Side-chain changes in a minibinder for a MarR family regulator

Our starting design was an 86-residue minibinder, two helices joined by an acidic loop, modelled against a MarR family transcriptional regulator from Actinomycetes.

Target sequence: MTPPMQNGHSSQDPKSARPPQIDDAQFQEFTRAVQDLLTAVRRSRGRIAGQTRPTLSLSQVQLLESLADHDTLGVSEMAEHAGVTTPTATRMLKQLERDGIVTRTRKPGDERRVEIALTQSGATLLTDHRDRLRERQLRAFRELSPDQRAVVTELTRRLSDLVDEM

Starting binder sequence: GDDDEEEEEERRREILAAAAVAFAWQFGPIVLYYLDLIDMLEEDDDEDDEEAEEEEEELEEEFERFLFRFILAFIRAVNEILREYQ

Backbone model:
């Protein structure tokens, strides 16, 4: 009878492992910091939303972007382009119609289908949003050194690839 | 020599500072977008709308899953760049 101690060269002392054992406390601290950031962002949005009129929220802009290249679209098409459900898009579009940003009309020849179009006011608000976003991004980019600009660009490219793999 | 090591440390600090800016640039709009959608569903005056409540729960779960995956992808990307700049 042979006790098979076959771990001569592969006998690994557990404490010799420098393995990437992530410290759970470190991870929990990071996660908590992320949650604290989200809470702060939500609180800040509550203060800004009470003062901002007439501006478009980011979700409203994303929903309306599909109309920039089309004269009209149906609700389901807009929902698909924006990555939201059709009921969510419908709720957003009802608010936008009340605010004079879009019109909802029945499609000629198919009275069950509703077509959405930007009003002139809506088109102006969308353009203003794009201009303000671009200007804010450019100002922040100019604050970076040339080396930092290269790193930000490369990091953004890598992040896109990693997100696509998710 | 010694000057080379100080330059490498300064370069690492510059990369980490750029990474913080990139994080805010990419992460901020995503968070604002999801919070806007969640706030919209919460402001529905019809409190008895069970479809809206189910949509809100699904959106919050999707947001949480995406949020942590996004952060992990960001950390990985930063580590890859740091290795290449050593």
């Amino acid at each position: 009878m042979t006790p098979p101690m076959q771990n001569g060269h592969s006998s690994q002392d557990p404490k010799s492992a420098r393995p990437p054992q992530i410290d759970d406390a470190q991870f929990q601290e990071f996660t908590r910091a992320v949650q604290d950031l989200l809470t702060a962002v939500r609180r800040s949005r509550g203060r800004i939303a009470g003062q901002t009129r007439p501006t478009l929220s980011l979700s409203q802009v994303q929903l309306l972007e599909s109309l920039a290249d089309h004269d009209t679209l149906g609700v389901s098409e807009m929902a698909e382009h924006a990555g939201v459900t059709t009921p969510t898009a419908t709720r957003m579009l009802k608010q936008l119609e009340r605010d004079g940003i879009v019109t909802r009309t029945r499609k000629p020849g198919d009275e069950r289908r509703v077509e959405i179009a930007l009003t002139q006011s809506g088109a102006t608000l969308l353009t203003d949003h794009r201009d303000r976003l671009r200007e804010r991004q450019l100002r922040a980019f100019r604050e970076l050194s040339p080396d930092q600009r290269a790193v930000v660009t490369e990091l953004t490219r890598r992040l896109s690839d990693l997100v696509d793999e998710m | 020599g010694d000057d080379d090591e100080e330059e490498e440390e300064e370069r690492r600090r510059e990369i980490l500072a750029a990474a913080a800016v990139a994080f805010a640039w990419q992460f901020g709009p995503i968070v604002l977008y999801y919070l806007d959608l969640i706030d919209m569903l919460e402001e529905d005056d019809d409190e008895d709308d069970e479809e809206a409540e189910e949509e809100e729960e699904e959106l919050e779960e999707e947001f949480e899953r995406f949020l942590f995956r996004f952060i992990l992808a960001f950390i990985r990307a930063v580590n890859e760049i740091l290795r290449e700049y050593q």

The early part of the binder's first helix and much of its second lay against the target's largely hydrophobic C-terminal helix, from Val151 to Met166. Farther along the first helix, the binder's Asp36 and Asp39 faced the target's Arg42 and Arg45, while acidic residues in and beyond the loop reached the target's Arg91.

Every structure and effect described here came from computational prediction of the interface, and none was measured. Each mutant was built on, and compared with, the best design up to that point, which we will call the working design. All changes were in the binder.

1. Val31→His with Arg69→Leu ranked lower than the starting design. In the first helix, Val31 had rested against the target's Leu38, and in the second, Arg69 had lain against its Met166. The mutant could not be placed reliably, so its contacts were unknown. A polar ring may have suited the leucine poorly, but the two changes were not separated.

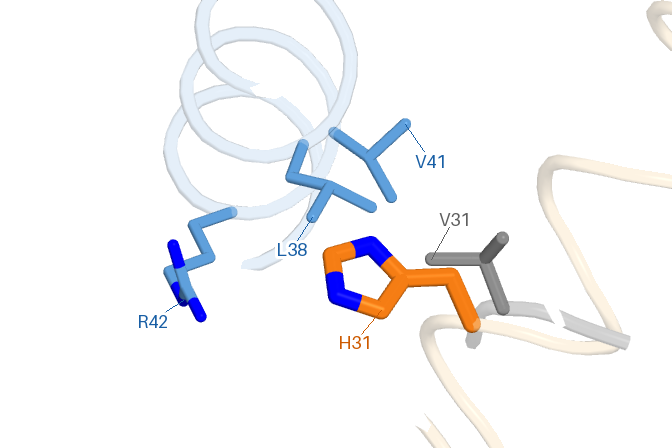
Val31→His near the target's Leu38, Val41 and Arg42, with the old side chain gray, the new one orange and target residues blue. Dashes in these pictures mark polar contacts in a single prediction; the description keeps to bonds found in a majority of the models.

2. Trp25→Glu and Ile38→Leu were together predicted to be damaging. Trp25 had spread across the target's Gln137, Ala140, Phe141 and Val152, whereas Ile38 had no lasting partner. No dependable complex emerged. Putting a charge in place of a large ring on that mostly nonpolar patch seemed the likelier cause.

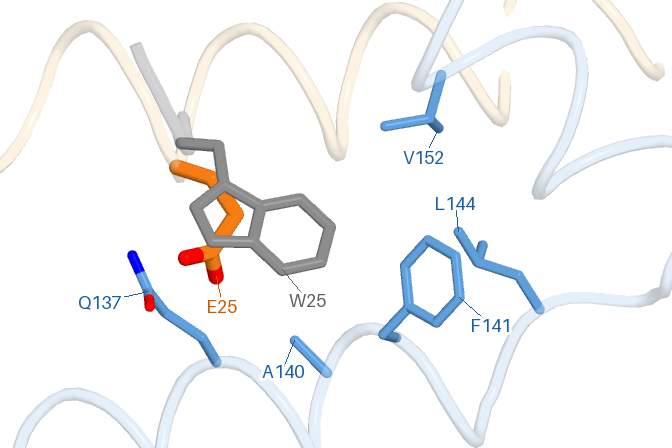
Trp25→Glu beside the target's Gln137, Ala140, Phe141 and Val152.

3. The pairing of Glu14→Thr and Ile81→Trp was expected to hurt. Glu14 had only grazed the target's Ser145 and Gln148, but Ile81, late in the second helix, had nestled among its Glu154, Leu155 and Arg158. Tryptophan may have been too large there, although the mutant's placement was too uncertain to tell.

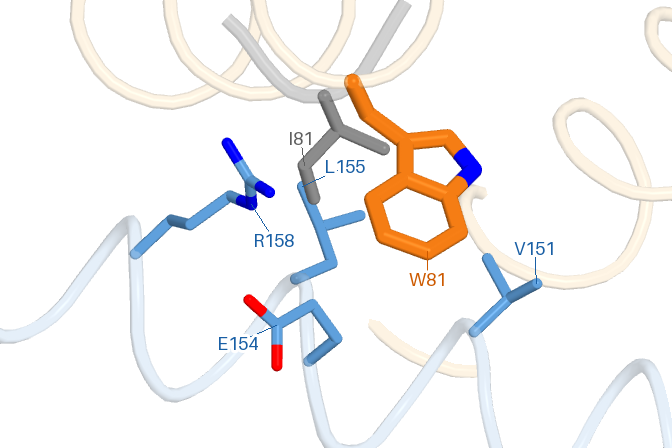
Ile81→Trp with the target's Val151, Glu154, Leu155 and Arg158.

4. Pro29→Glu was predicted to be tolerated, ranking about level, and was not kept. The proline had brushed the target's Leu58, and the glutamate made similarly faint contact with Leu58, Leu133 and Gln137. Removing a mid-helix proline can steady a helix, but no net benefit appeared here.

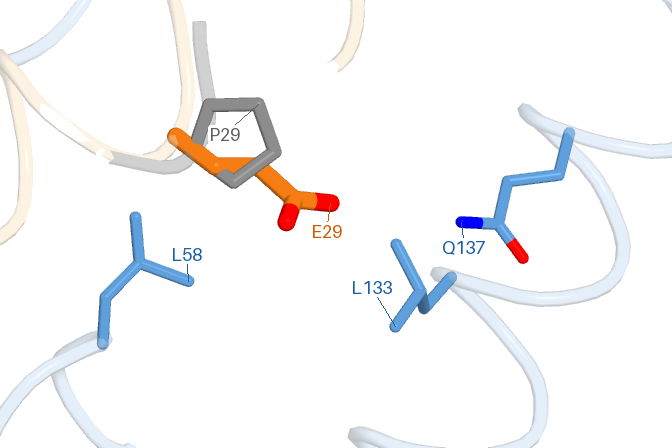
Pro29→Glu near the target's Leu58, Leu133 and Gln137.

5. On its own, Glu14→Phe ranked lower and left the binder without a credible position on the target. The glutamate's light contact with the target's Ser145 and Gln148 did little to explain this. Perhaps a bulky aromatic ring fitted badly at this polar edge.

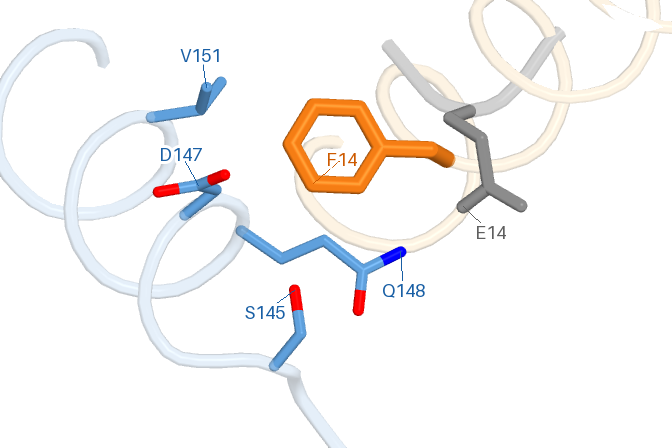
Glu14→Phe near the target's Ser145, Asp147, Gln148 and Val151.

6. Leu41→Tyr was predicted to be advantageous. The leucine, near the end of the first helix, had leaned on the target's Arg91. Tyrosine kept that contact and also reached the target's Thr88, packing against it and forming a hydrogen bond. A ring tipped with a hydroxyl probably suited this partly polar surface, even though the binder's Met40 lost touch with Thr88. This became the working design.

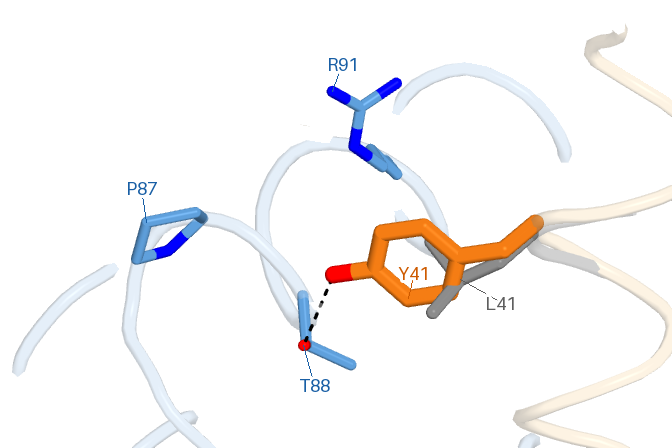
Leu41→Tyr against the target's Pro87, Thr88 and Arg91.

7. Ala18→His, Glu60→Met, Arg65→Leu and Ile81→Met, made together, were expected to hurt. Ala18 had sat against the target's Gln148 and Val151, and Ile81 against its C-terminal helix, while Glu60 and Arg65 had no consistent partners. Crowding at 18 or a poorer fit at 81 was plausible, but there was no trustworthy structure to check.

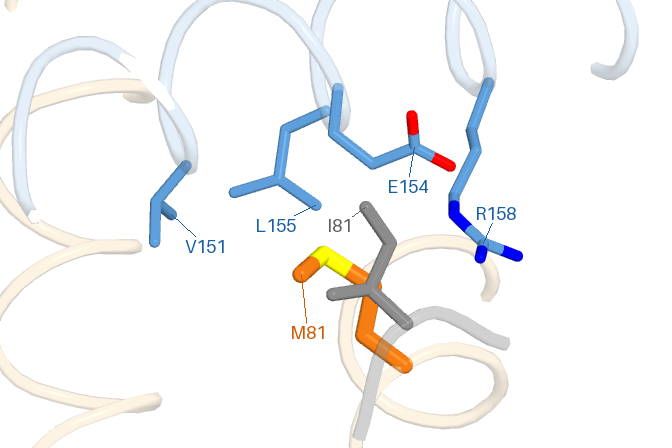
Ile81→Met beside the target's Val151, Glu154, Leu155 and Arg158.

8. Leu37→Met with Asp39→Glu ranked lower. Leu37 had touched the target's Ser59 and Met92, and Asp39 had formed salt bridges with its Arg42 and Arg45. Both changes preserved the general chemistry, yet the complex could no longer be modelled convincingly, suggesting that length or shape mattered at one or both positions.

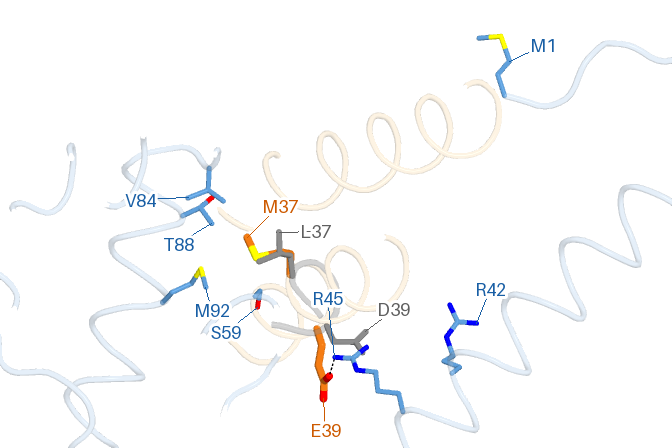
Leu37→Met and Asp39→Glu among the target's Arg42, Arg45, Ser59 and Met92.

9. Tyr33→Phe and Leu72→Arg were expected to help. Phenylalanine gave up the tyrosine's hydrogen bond to the backbone of the target's Ala82, but stayed against Ser59 and Gln62 and added Val84. Nearby, the binder's Asp36 lost its bond to the Ser59 side chain and bonded to the backbone of Leu58 and Ser59. Position 72 had no stable contact before or after. The hydroxyl thus looked dispensable, though neither change could be credited alone. Both entered the working design.

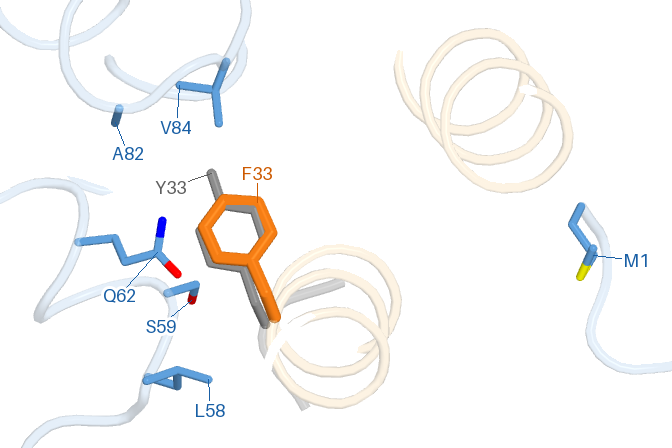
Tyr33→Phe with the target's Ser59, Gln62, Ala82 and Val84.

10. Pro29→Glu, this time with Leu32→Thr, ranked higher. Glu29 now settled against the target's Leu58, which the proline had only skimmed, and Thr32 kept the leucine's contact with that same residue. Since Pro29→Glu alone had been neutral in an earlier background, the smaller threonine may have made room for it, or may have helped in its own right. We carried both forward.

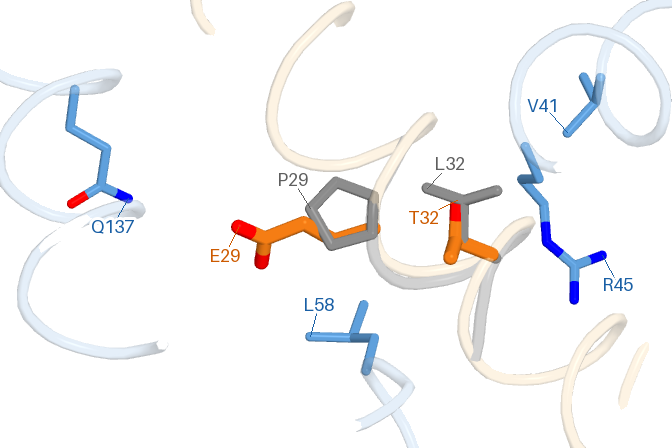
Leu32→Thr and Pro29→Glu near the target's Val41, Arg45, Leu58 and Gln137.

11. Tyr41→Arg with Glu55→Phe was predicted to be severely damaging. Arg41 lost the tyrosine's hold on the target's Thr88 and Arg91. Glu55, in the second helix, had touched the target's Pro87 and formed a salt bridge with Arg91, whereas Phe55 merely grazed Thr88. The binder's Asp49 also let go of Arg91, though its Glu47 stepped in. Adding positive charge and removing negative charge beside an arginine probably contributed to the large drop.

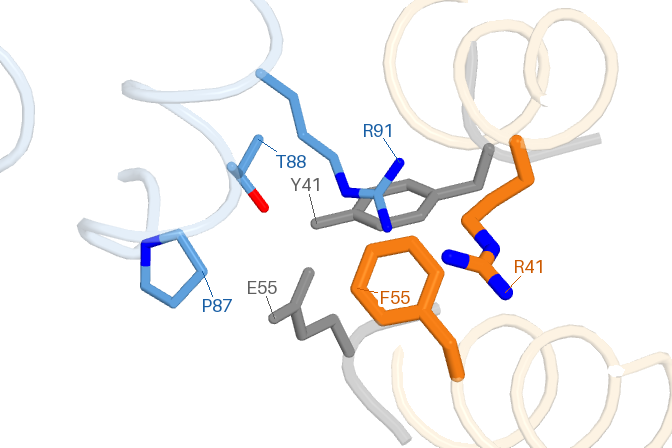
Glu55→Phe and Tyr41→Arg near the target's Pro87, Thr88 and Arg91.

12. Glu14→Val and Gln26→Thr were predicted to be tolerated, with essentially no change in rank. Valine removed a close approach of like charges between Glu14 and the target's Asp147, and lay against Asp147 and Gln148. However, the binder's Ala18 lost Gln148, which may have offset any gain. Position 26 remained marginal, shifting from the target's Thr156 to Leu159. Neither change was retained.

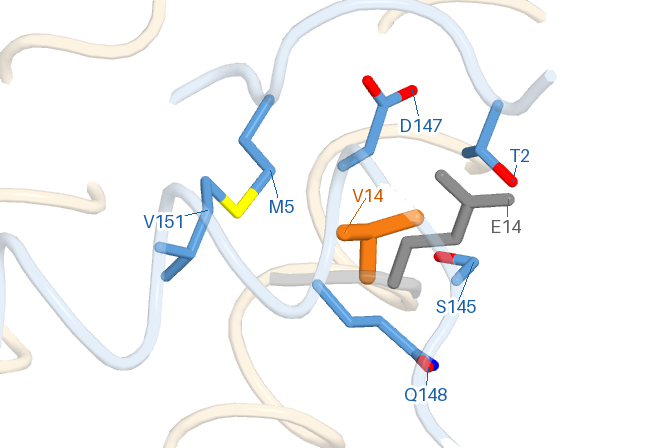
Glu14→Val beside the target's Ser145, Asp147, Gln148 and Val151.

13. The combination of Glu14→Asp, Phe27→Tyr, Glu29→Asp and Phe70→Ala ranked lower. Asp14 made little contact, and Asp29 stayed on the target's Leu58. Phe70 had covered the target's Leu159, which alanine no longer reached. Tyr27 met Leu159 and Val163, where Phe27 had only brushed Leu37. Losing the large ring at 70 may have cost more than the tyrosine returned, though any of the changes could have contributed.

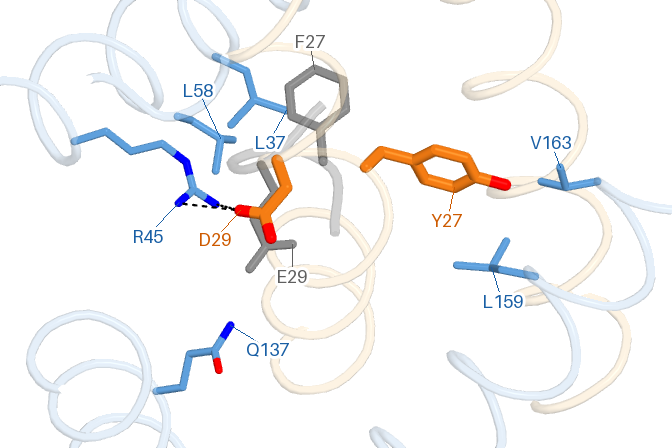
Glu29→Asp and Phe27→Tyr with the target's Leu37, Leu58, Leu159 and Val163.

14. Asp39→Ser with Ala77→Ser was expected to hurt. Ser39 lost the salt bridge to the target's Arg45 and found no replacement. Ser77, like the alanine, lightly touched the target's Leu155, Arg158, Leu159 and Leu162. The missing charge pair was the clearest loss, although a hydroxyl among leucines may also have been unfavorable.

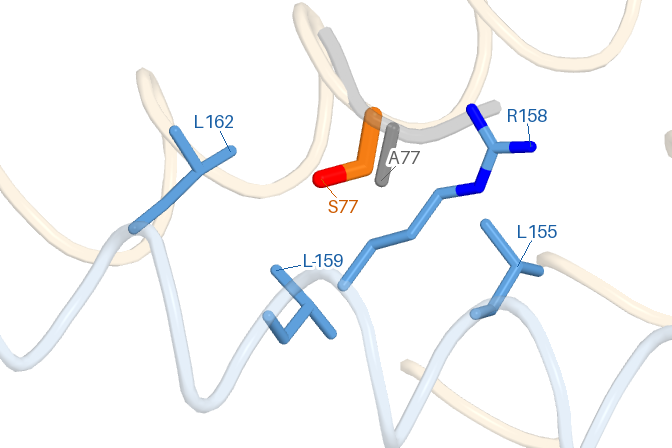
Ala77→Ser facing the target's Leu155, Arg158, Leu159 and Leu162.

15. Ala22→Val, Arg69→Leu, Val78→Thr and Glu80→Gln were jointly predicted to be advantageous. Val22 kept the target's Leu155 and added Val152, while Leu69 kept Met166 and added Val163. Thr78 loosened its contact with Leu155, and Gln80 replaced a salt bridge to the target's Arg158 with a hydrogen bond. Fuller nonpolar packing plausibly outweighed these concessions, and the result cast suspicion on Val31→His in the first mutant, which also carried Arg69→Leu. All four changes were kept.

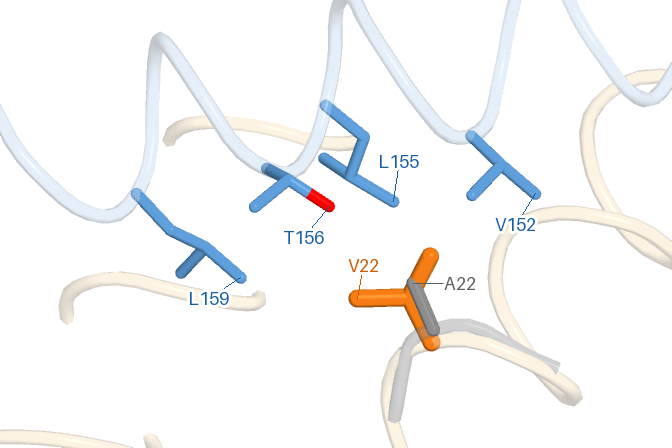
Ala22→Val against the target's Val152, Leu155, Thr156 and Leu159.

That last mutant was the best overall, ranking far higher than the start, with a confidently predicted interface. It carried Ala22→Val, Pro29→Glu, Leu32→Thr, Tyr33→Phe, Leu41→Tyr, Arg69→Leu, Leu72→Arg, Val78→Thr and Glu80→Gln.

Final binder sequence: GDDDEEEEEERRREILAAAAVVFAWQFGEIVTFYLDLIDMYEEDDDEDDEEAEEEEEELEEEFERFLFLFIRAFIRATNQILREYQ

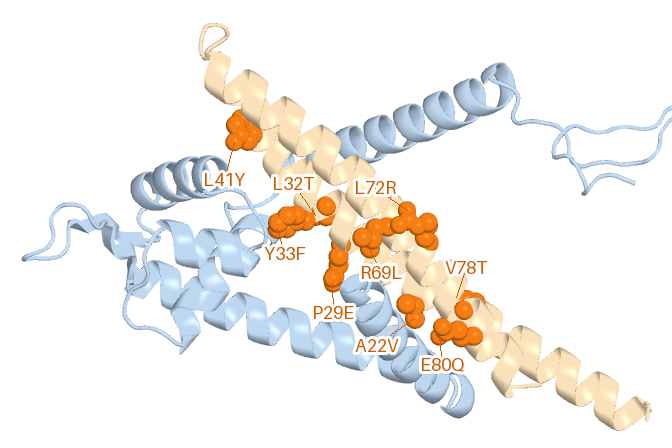
The final complex, with the target pale blue, the binder pale orange and side chains that differ from the start as orange spheres.

So what did this target want? Along its C-terminal helix, the predictions favored well-fitted nonpolar side chains: Ala18, Val22, Leu69, Phe70 and Ile81 of the binder, with Trp25 on the neighboring Ala140 and with Gln80 and Glu84 meeting Arg158. Around the target's Leu58 and Ser59, they favored Glu29 paired with a small Thr32, alongside Phe33 and Leu37. At the target's Arg42 and Arg45 they favored the short acids Asp36 and Asp39, and at Thr88 and Arg91, Tyr41 supported by Asp49 and Glu55.

The predictions disfavored phenylalanine at binder position 14 and, most strongly, arginine at 41 combined with loss of the acid at 55. They also argued against replacing Trp25, Val31, Asp39, Phe70 or Ile81, though that evidence came only from mutants with several changes.